Researcher: A proline on a loop of the target sits against two helices of our 74-residue minibinder. The target is the anti-ECF sigma factor ChrR from Gammaproteobacteria.

Target sequence: MLNMDFNQSVSISTHRQSWVTSPMPGVWRKPLAREDAEQGHATSIVRYDPGASFSSHGHPKGEEILVLQGVFSDQTGDYAAGTYFRNPEGFSHAPFSHEGCIILVKLHQFQPDDRAHLTVQTDTASWGGTESVLQRLDLHQHNDEQVFMLKSQADVELDLSNALKGLELFVIEGELFENQQLFSQGCWIRRPRAAHRYRLGPGTRVWIKVNHLS

Starting binder: MTNDQRMEDIFDSIMDMVFAGKLTTRAQIKAKFLADFEEFLKFGPSEEEKKQFNDSMDAFLEAFEKGELMFYFV

Backbone model:
């Protein structure tokens, strides 16, 4: 078990973690959360060296991927940095990366009746809030669970008060403040609920998931 | 076929056998890796490639014992 008590607050600066050898040559991991079950919950940062690949696999209870750097590919296409996608149970693919990539991966965490199969290229998507310093891009919703991104052009306070059943954030670029504490690029943060003041510095992008922990 | 591709094919095949229930113990899995390593040696891998094989085999066996093989990504 790693960080699977959702009543505990967790913060990890992934830049300070070492890459761990994986069971597959040319693929490396930074584990963030995991169960001790083969088809259990797993959240990690994963690196593909140039030319790394896998044979075809599926994922019971699905997978979510956010491409952080480089290009992640499979039989359905090439997914550059900033792409978010969900692959549901029953979908199989043979992933590879010609130039190498780094991805945020969440395995086996779809709600039981969530079958969403989607891809969002966030660099070309239509963001909401274009008239303000804070823009939002919705990525997915299933019941109370929401996945979205925020980006800021200036210092701005966030309203995350609706995250009563879980809050998880990844700082893609820039700065996130929780009260007085700074979390910079590459920080992964999980809280049982939103109970703090959140603020973004200028030029910040953050991936957020809410109401998935209870 | 490159030696990187040969390594990947070996590891993918052994992973498939584990999830199919054809290999169920650390000893069976290690024996299969060592047999496939002997075949791999016939293609003249570098010292670096041999080290990569052995490091990934050790990671595989450790992940199997911990029930963590599905945590390798896709």
């Amino acid at each position: 078990m790693l960080n699977m008590d959702f009543n505990q607050s967790v913060s990890i600066s992934t830049h300070r973690q070492s890459w761990v050898t994986s069971p597959m040559p040319g693929v490396w991991r930074k584990p963030l959360a995991r169960e001790d079950a083969e088809q259990g919950h797993a959240t990690s940062i994963v690196r593909y060296d140039p030319g790394a690949s896998f044979s075809s696999h599926g994922h019971p209870k699905g997978e979510e991927i956010l491409v952080l750097q480089g290009v992640f590919s499979d039989q359905t296409g090439d997914y550059a940095a900033g792409t978010y996608f969900r692959n549901p149970e029953g979908f199989s693919h043979a992933p590879f990366s010609h130039e190498g990539c780094i991805i945020l991966v969440k395995l086996h965490q779809f709600q039981p009746d969530d079958r969403a199969h989607l891809t969002v290229q966030t660099d070309t998507a239509s963001w909401g809030g274009t008239e303000s310093v804070l823009q939002r891009l919705d990525l997915h919703q299933h019941n109370d669970e929401q996945v979205f991104m925020l980006k800021s052009q200036a210092d701005v306070e966030l309203d995350l008060s609706n995250a009563l059943k879980g809050l998880e954030l990844f700082v893609i670029e820039g700065e996130l403040f929780e009260n007085q504490q700074l979390f910079s690029q590459g920080c992964w943060i999980r809280r049982p609920r939103a109970a703090h003041r959140y603020r973004l510095g200028p030029g910040t992008r953050v991936w957020i998931k809410v109401n998935h922990l209870s | 076929m490159t030696n990187d591709q040969r390594m990947e094919d070996i590891f993918d095949s052994i992973m498939d056998m584990v999830f199919a229930g054809k290999l169920t113990t650390r000893a069976q899995i290690k024996a299969k890796f060592l047999a496939d390593f002997e075949e791999f040696l016939k293609f003249g891998p570098s010292e670096e490639e041999k080290k990569q094989f052995n490091d990934s085999m050790d990671a595989f066996l450790e992940a199997f014992e911990k029930g963590e093989l599905m945590f390798y990504f896709v």

How do they meet?

Modeller: That proline is the target's P25, touched by binder helices 1 and 3, while helix 4 lies along the target's R34 and E38. Every structure and effect on binding here is a computed, presumably reasonable guess, and none is measured.

Researcher: For the first round, rate D4L as a change to the binder.

Modeller: Most likely very beneficial to predicted binding. D4, in helix 1, has no steady target contact, whereas leucine rests against the target's P25. A nonpolar side chain probably helps bury the proline ring. Binder E8, F11 and Y72 also gain contacts, and this becomes the running best.

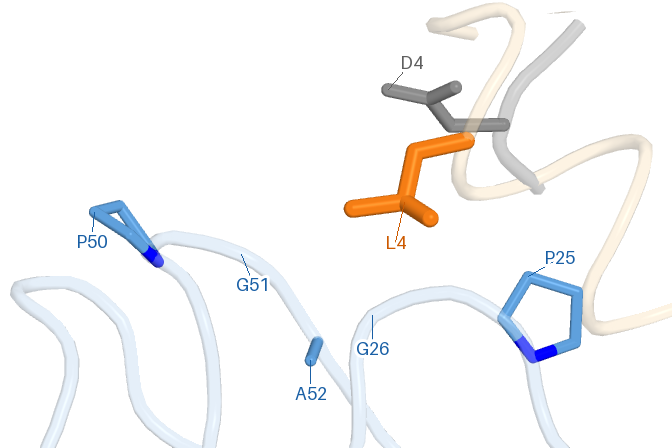
D4L near target P25, G51 and A52, with the old side chain gray, the new one orange and target residues blue. These views use one predicted model apiece and draw its polar contacts as dashes; the discussion ignores those that don't recur across predictions.

Researcher: What would you expect S56D to do to binding strength?

Modeller: I expect it to weaken greatly. In helix 3, S56 touches the target's P25 and hydrogen-bonds to its S22 backbone. With aspartate, the binder cannot be placed reliably, so I can only infer that a larger, charged group fits poorly there. S56 stays.

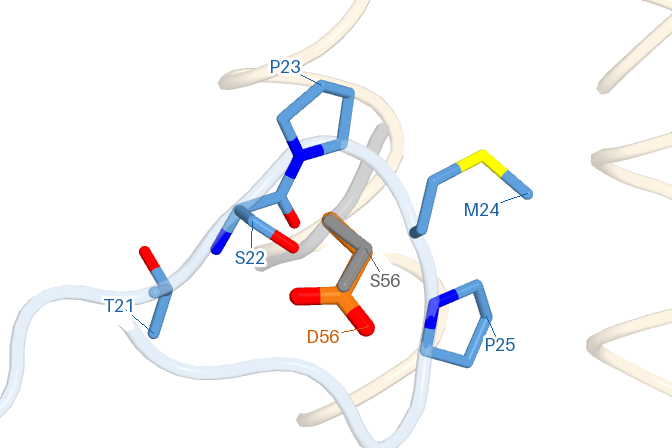
S56D beside target S22, P23 and P25.

Researcher: Could F11I with L69K cost the binder some grip?

Modeller: Yes, the predicted grip loosens sharply. F11, in helix 1, covers the target's P23, M24 and P25, and L69, in helix 4, also meets P23. No dependable arrangement emerges for the variant. Lost nonpolar packing is a plausible cause, but neither substitution can be blamed alone, and both are dropped.

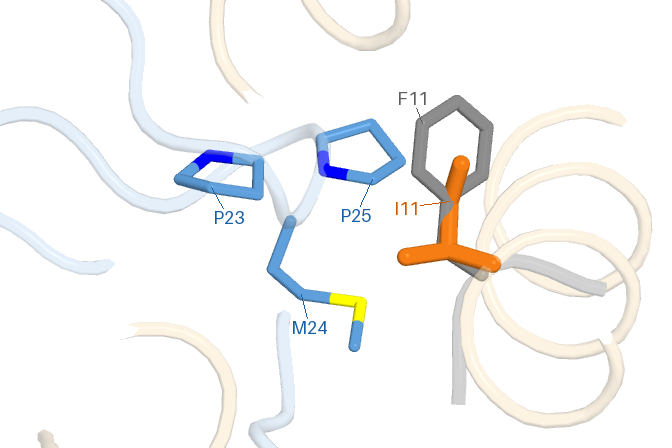
F11I beside target P23, M24 and P25.

Researcher: How do you rate M70Q together with F73L?

Modeller: Neutral, by prediction. Position 70, in helix 4, leans on the target's E38 either way. In the binder's tail, leucine at 73 touches the target's F54 and H57 just as phenylalanine does. The running best is unchanged.

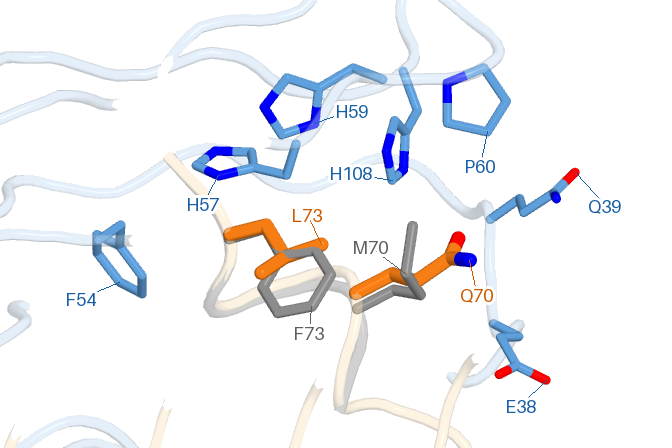
M70Q and F73L with target E38, F54 and H57.

Researcher: Tell me what F71Q should do to binding, if anything.

Modeller: It is predicted to strengthen it. F71, in helix 4, lies against the target's R34, E35, A37, G40 and A42. Glutamine keeps the A42 contact and hydrogen-bonds to R34 and the backbones of E35 and A37. Its amide seems to satisfy polar groups that a phenyl ring merely covers. Q71 is carried forward.

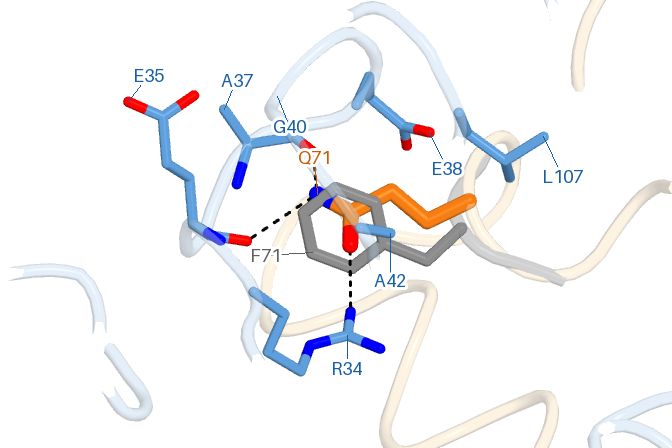
F71Q among target R34, E35, A37 and A42.

Researcher: Could M70Q alone loosen the hold?

Modeller: No, the modelled hold stays about the same. Both residues touch the target's E38 and hydrogen-bond to it through their own backbone, which may be why the side chain matters little. M70 remains.

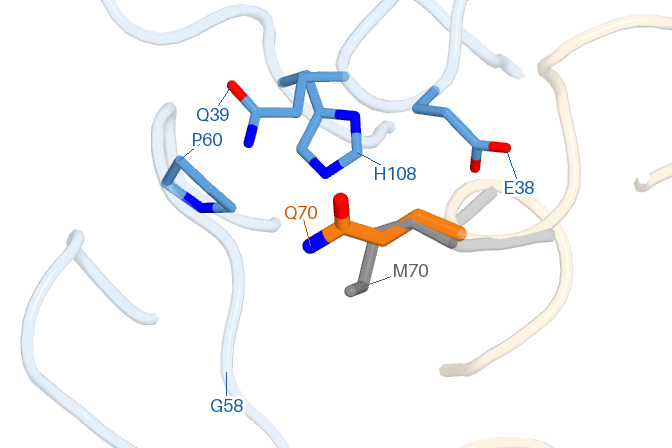
M70Q near target E38, P60 and H108.

Researcher: Rate the substitution D12Y.

Modeller: Most likely harmful to predicted binding. D12, in helix 1, hydrogen-bonds to the side chain and backbone of the target's S55. Tyrosine spreads over the target's M24, F54 and S55 but gives up those bonds, apparently a poor exchange. It is not kept.

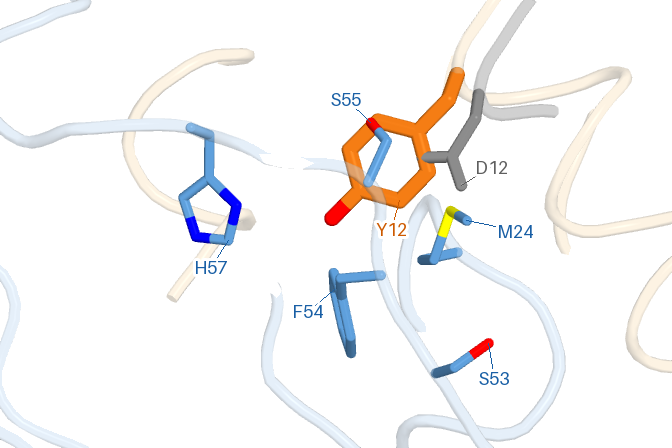
D12Y beside target M24, F54 and S55.

Researcher: What effect would you expect from F73T?

Modeller: I expect essentially none. In the running best, F73 touches the target's H57, and its backbone bonds to the target's H59. Threonine meets the target's F54 instead, while binder V74 slips off the target's V46 and V105. The tail seems to tolerate rearrangement, and F73 stays.

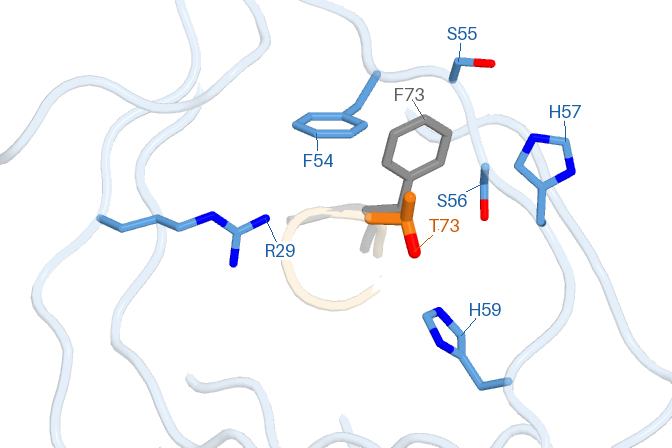
F73T near target F54, H57 and H59.

Researcher: Might D12N cost some grip?

Modeller: No, the computed grip tightens. Aspartate contacts only the target's S55, whereas asparagine hydrogen-bonds to the target backbone at S53 and S55 and also rests on M24 and F54. Binder D16 picks up a bond to S55. Tyrosine touches the same surface yet fares worse, so the amide's ability to both donate and accept hydrogen bonds probably matters. N12 joins the running best.

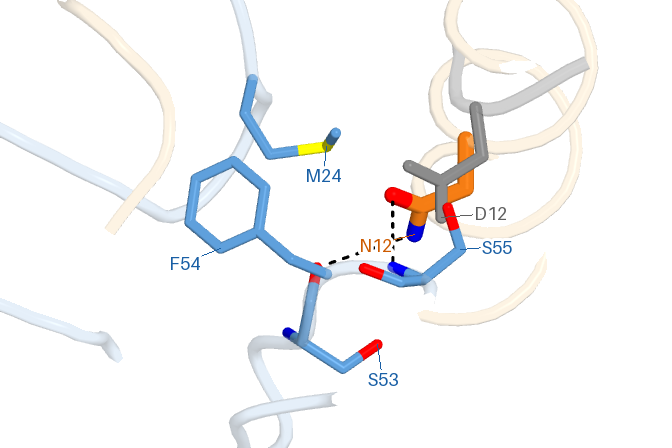
D12N beside target M24, S53, F54 and S55.

Researcher: How would you rate A59N?

Modeller: Most likely neutral in the prediction. A59, in helix 3, touches the target's S22 and P23. Asparagine adds contact and a hydrogen bond with the target's T21, but binder E8 loses its bond to target S53, and binder N12 leaves target M24. These changes may cancel out. A59 is retained.

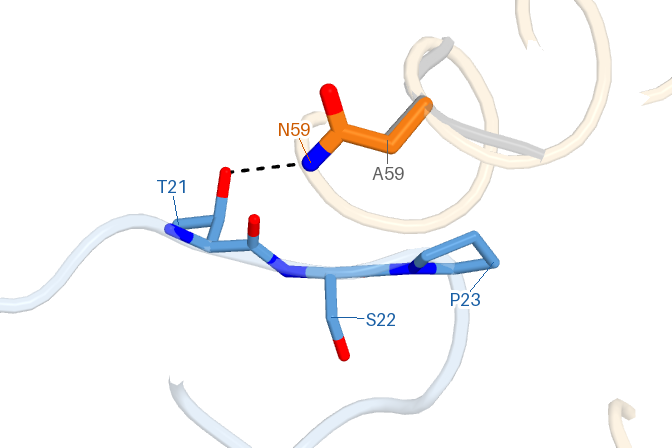
A59N beside target T21, S22 and P23.

Researcher: What should L69G do to binding strength?

Modeller: It is expected to weaken it severely. L69 sits on the target's P23 and bonds through its backbone to the target's E38, while glycine only grazes E38. Binder F11, N12 and A59 also lose contacts with the proline loop, suggesting that leucine braces the surrounding interface. L69 stays.

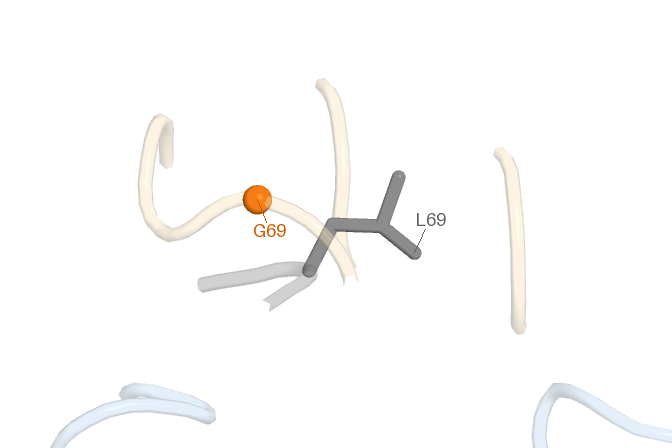
L69G, with the old binder overlaid on the new pose.

Researcher: Could F11N take away some of the grip?

Modeller: Yes, the predicted grip loosens. Asparagine still touches the target's M24 and P25, but replaces the packing against P23 with a hydrogen bond to its backbone. This nonpolar patch presumably prefers a broad aromatic face, and the running best keeps F11.

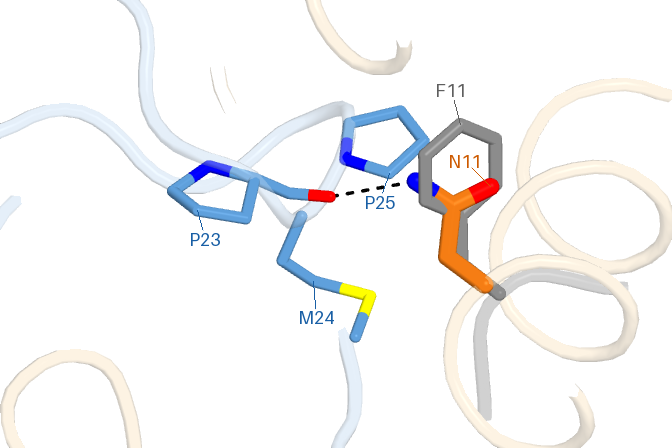
F11N beside target P23, M24 and P25.

Researcher: Rate F73R and V74L, made in one round.

Modeller: Most likely beneficial to modelled binding. Arginine touches the target's H57, as phenylalanine does. At the binder's tip, leucine keeps valine's contacts with the target's V46, V105 and H93, reaches Y48 and F54, and bonds through its backbone to H57 and H59. Fuller packing could explain the gain, but neither substitution is tested alone. Both are carried forward, although binder Q71 loses its hydrogen bond to target R34.

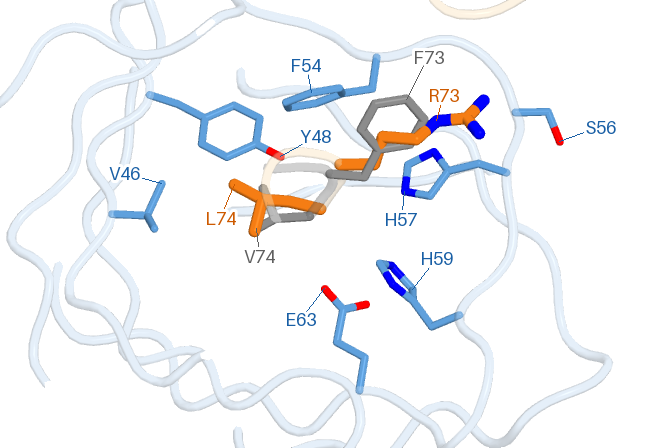
F73R and V74L among target V46, Y48, F54, H57 and H59.

Researcher: What, if anything, would A59V do?

Modeller: Probably nothing to predicted binding. Valine keeps alanine's contacts with the target's S22 and P23 and adds T21. As with asparagine, reaching T21 brings no clear benefit, so A59 remains.

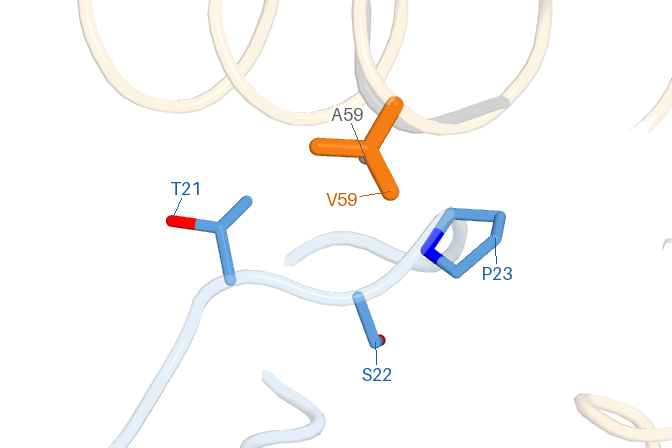
A59V beside target T21, S22 and P23.

Researcher: Could Q71T with L74A weaken the hold?

Modeller: No, the computed hold is much as before. Threonine trades glutamine's bonds to the target's E35 and A37 backbones for one to R34. Alanine retains only the target's H93 and V105 from leucine's partners. Binder Y72 and R73 gain some packing, but the contacts don't really explain why the losses cost so little. Neither substitution is kept.

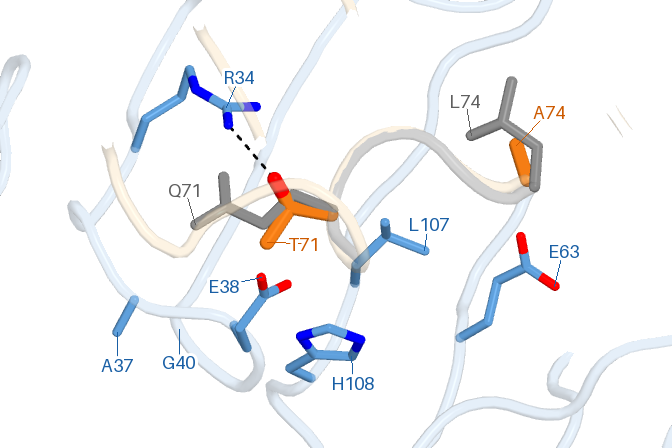
Q71T and L74A with target R34, A37, E63 and L107.

Researcher: What is your rating of F60M?

Modeller: Neutral, as modelled. Either side chain reaches from helix 3 to the target's P23. Binder F11 loses touch with that proline while binder M15 gains it, which may preserve its nonpolar cover. F60 stays.

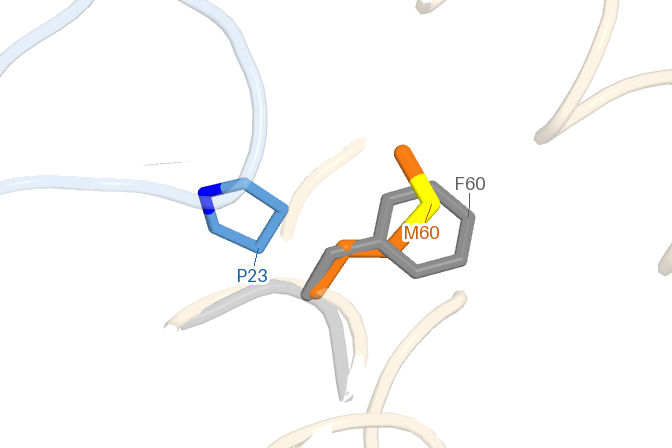
F60M beside target P23.

Researcher: What do you expect Q52Y to do to binding?

Modeller: I expect much weaker binding. Q52, in helix 3, rests on the target's P25. Tyrosine does too, adding the target's W28 and a bond to its G26 backbone. However, binder S56 loses its bond to target S22, and binder F11 leaves target P23. The bulky ring may shift the binder on the loop, so Q52 stays.

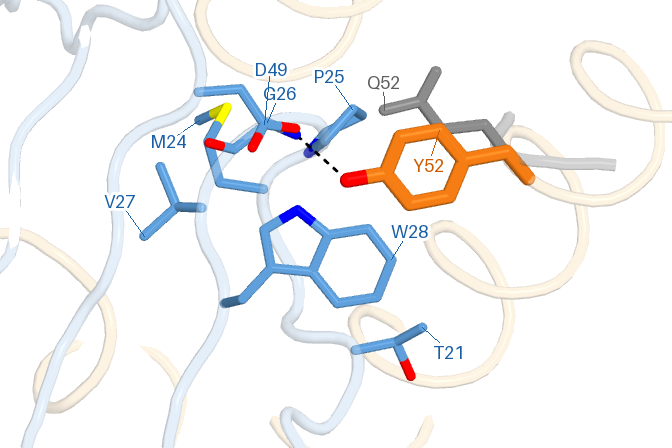
Q52Y near target P25, G26 and W28.

Researcher: Which design is best overall?

Modeller: The one carrying D4L, D12N, F71Q, F73R and V74L. It is predicted to bind far better than the start, with a confidently modelled interface.

Its sequence: MTNLQRMEDIFNSIMDMVFAGKLTTRAQIKAKFLADFEEFLKFGPSEEEKKQFNDSMDAFLEAFEKGELMQYRL

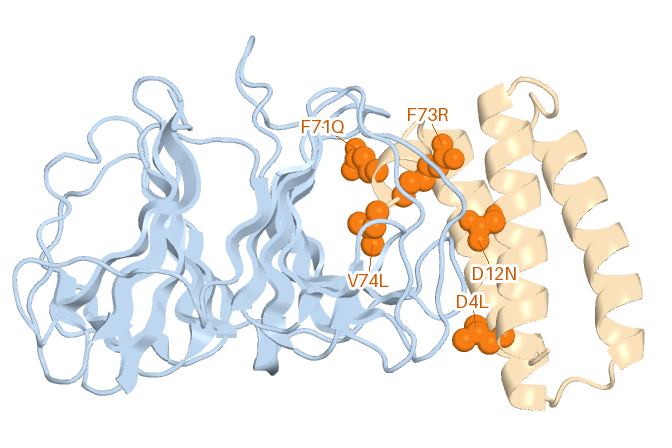
The whole final complex, with the target pale blue, the binder pale orange and side chains that differ from the start as orange spheres.

Researcher: So what does this target want from a binder?

Modeller: The predictions favor nonpolar cover for the target's P23 to P25 loop, with leucine at binder positions 4 and 69 and phenylalanine at 11. Beside these, they favor a small, neutral serine at 56 and glutamine over tyrosine at 52.

Where the target offers backbone groups, they favor amides: binder N12 for the target's S53 and S55, and binder Q71 for its E35 and A37. In the tail, R73 and L74 are favored as a pair, though the need for leucine is uncertain, since alanine there does about as well alongside T71. Binder positions 59, 60, 70 and 73 tolerate the alternatives tried.

The predictions argue against aspartate at 56, tyrosine at 12 or 52, and stripping the large nonpolar side chains from 11 or 69. Extra contacts alone do not earn better predicted binding, especially when the fit around the target's prolines is disturbed.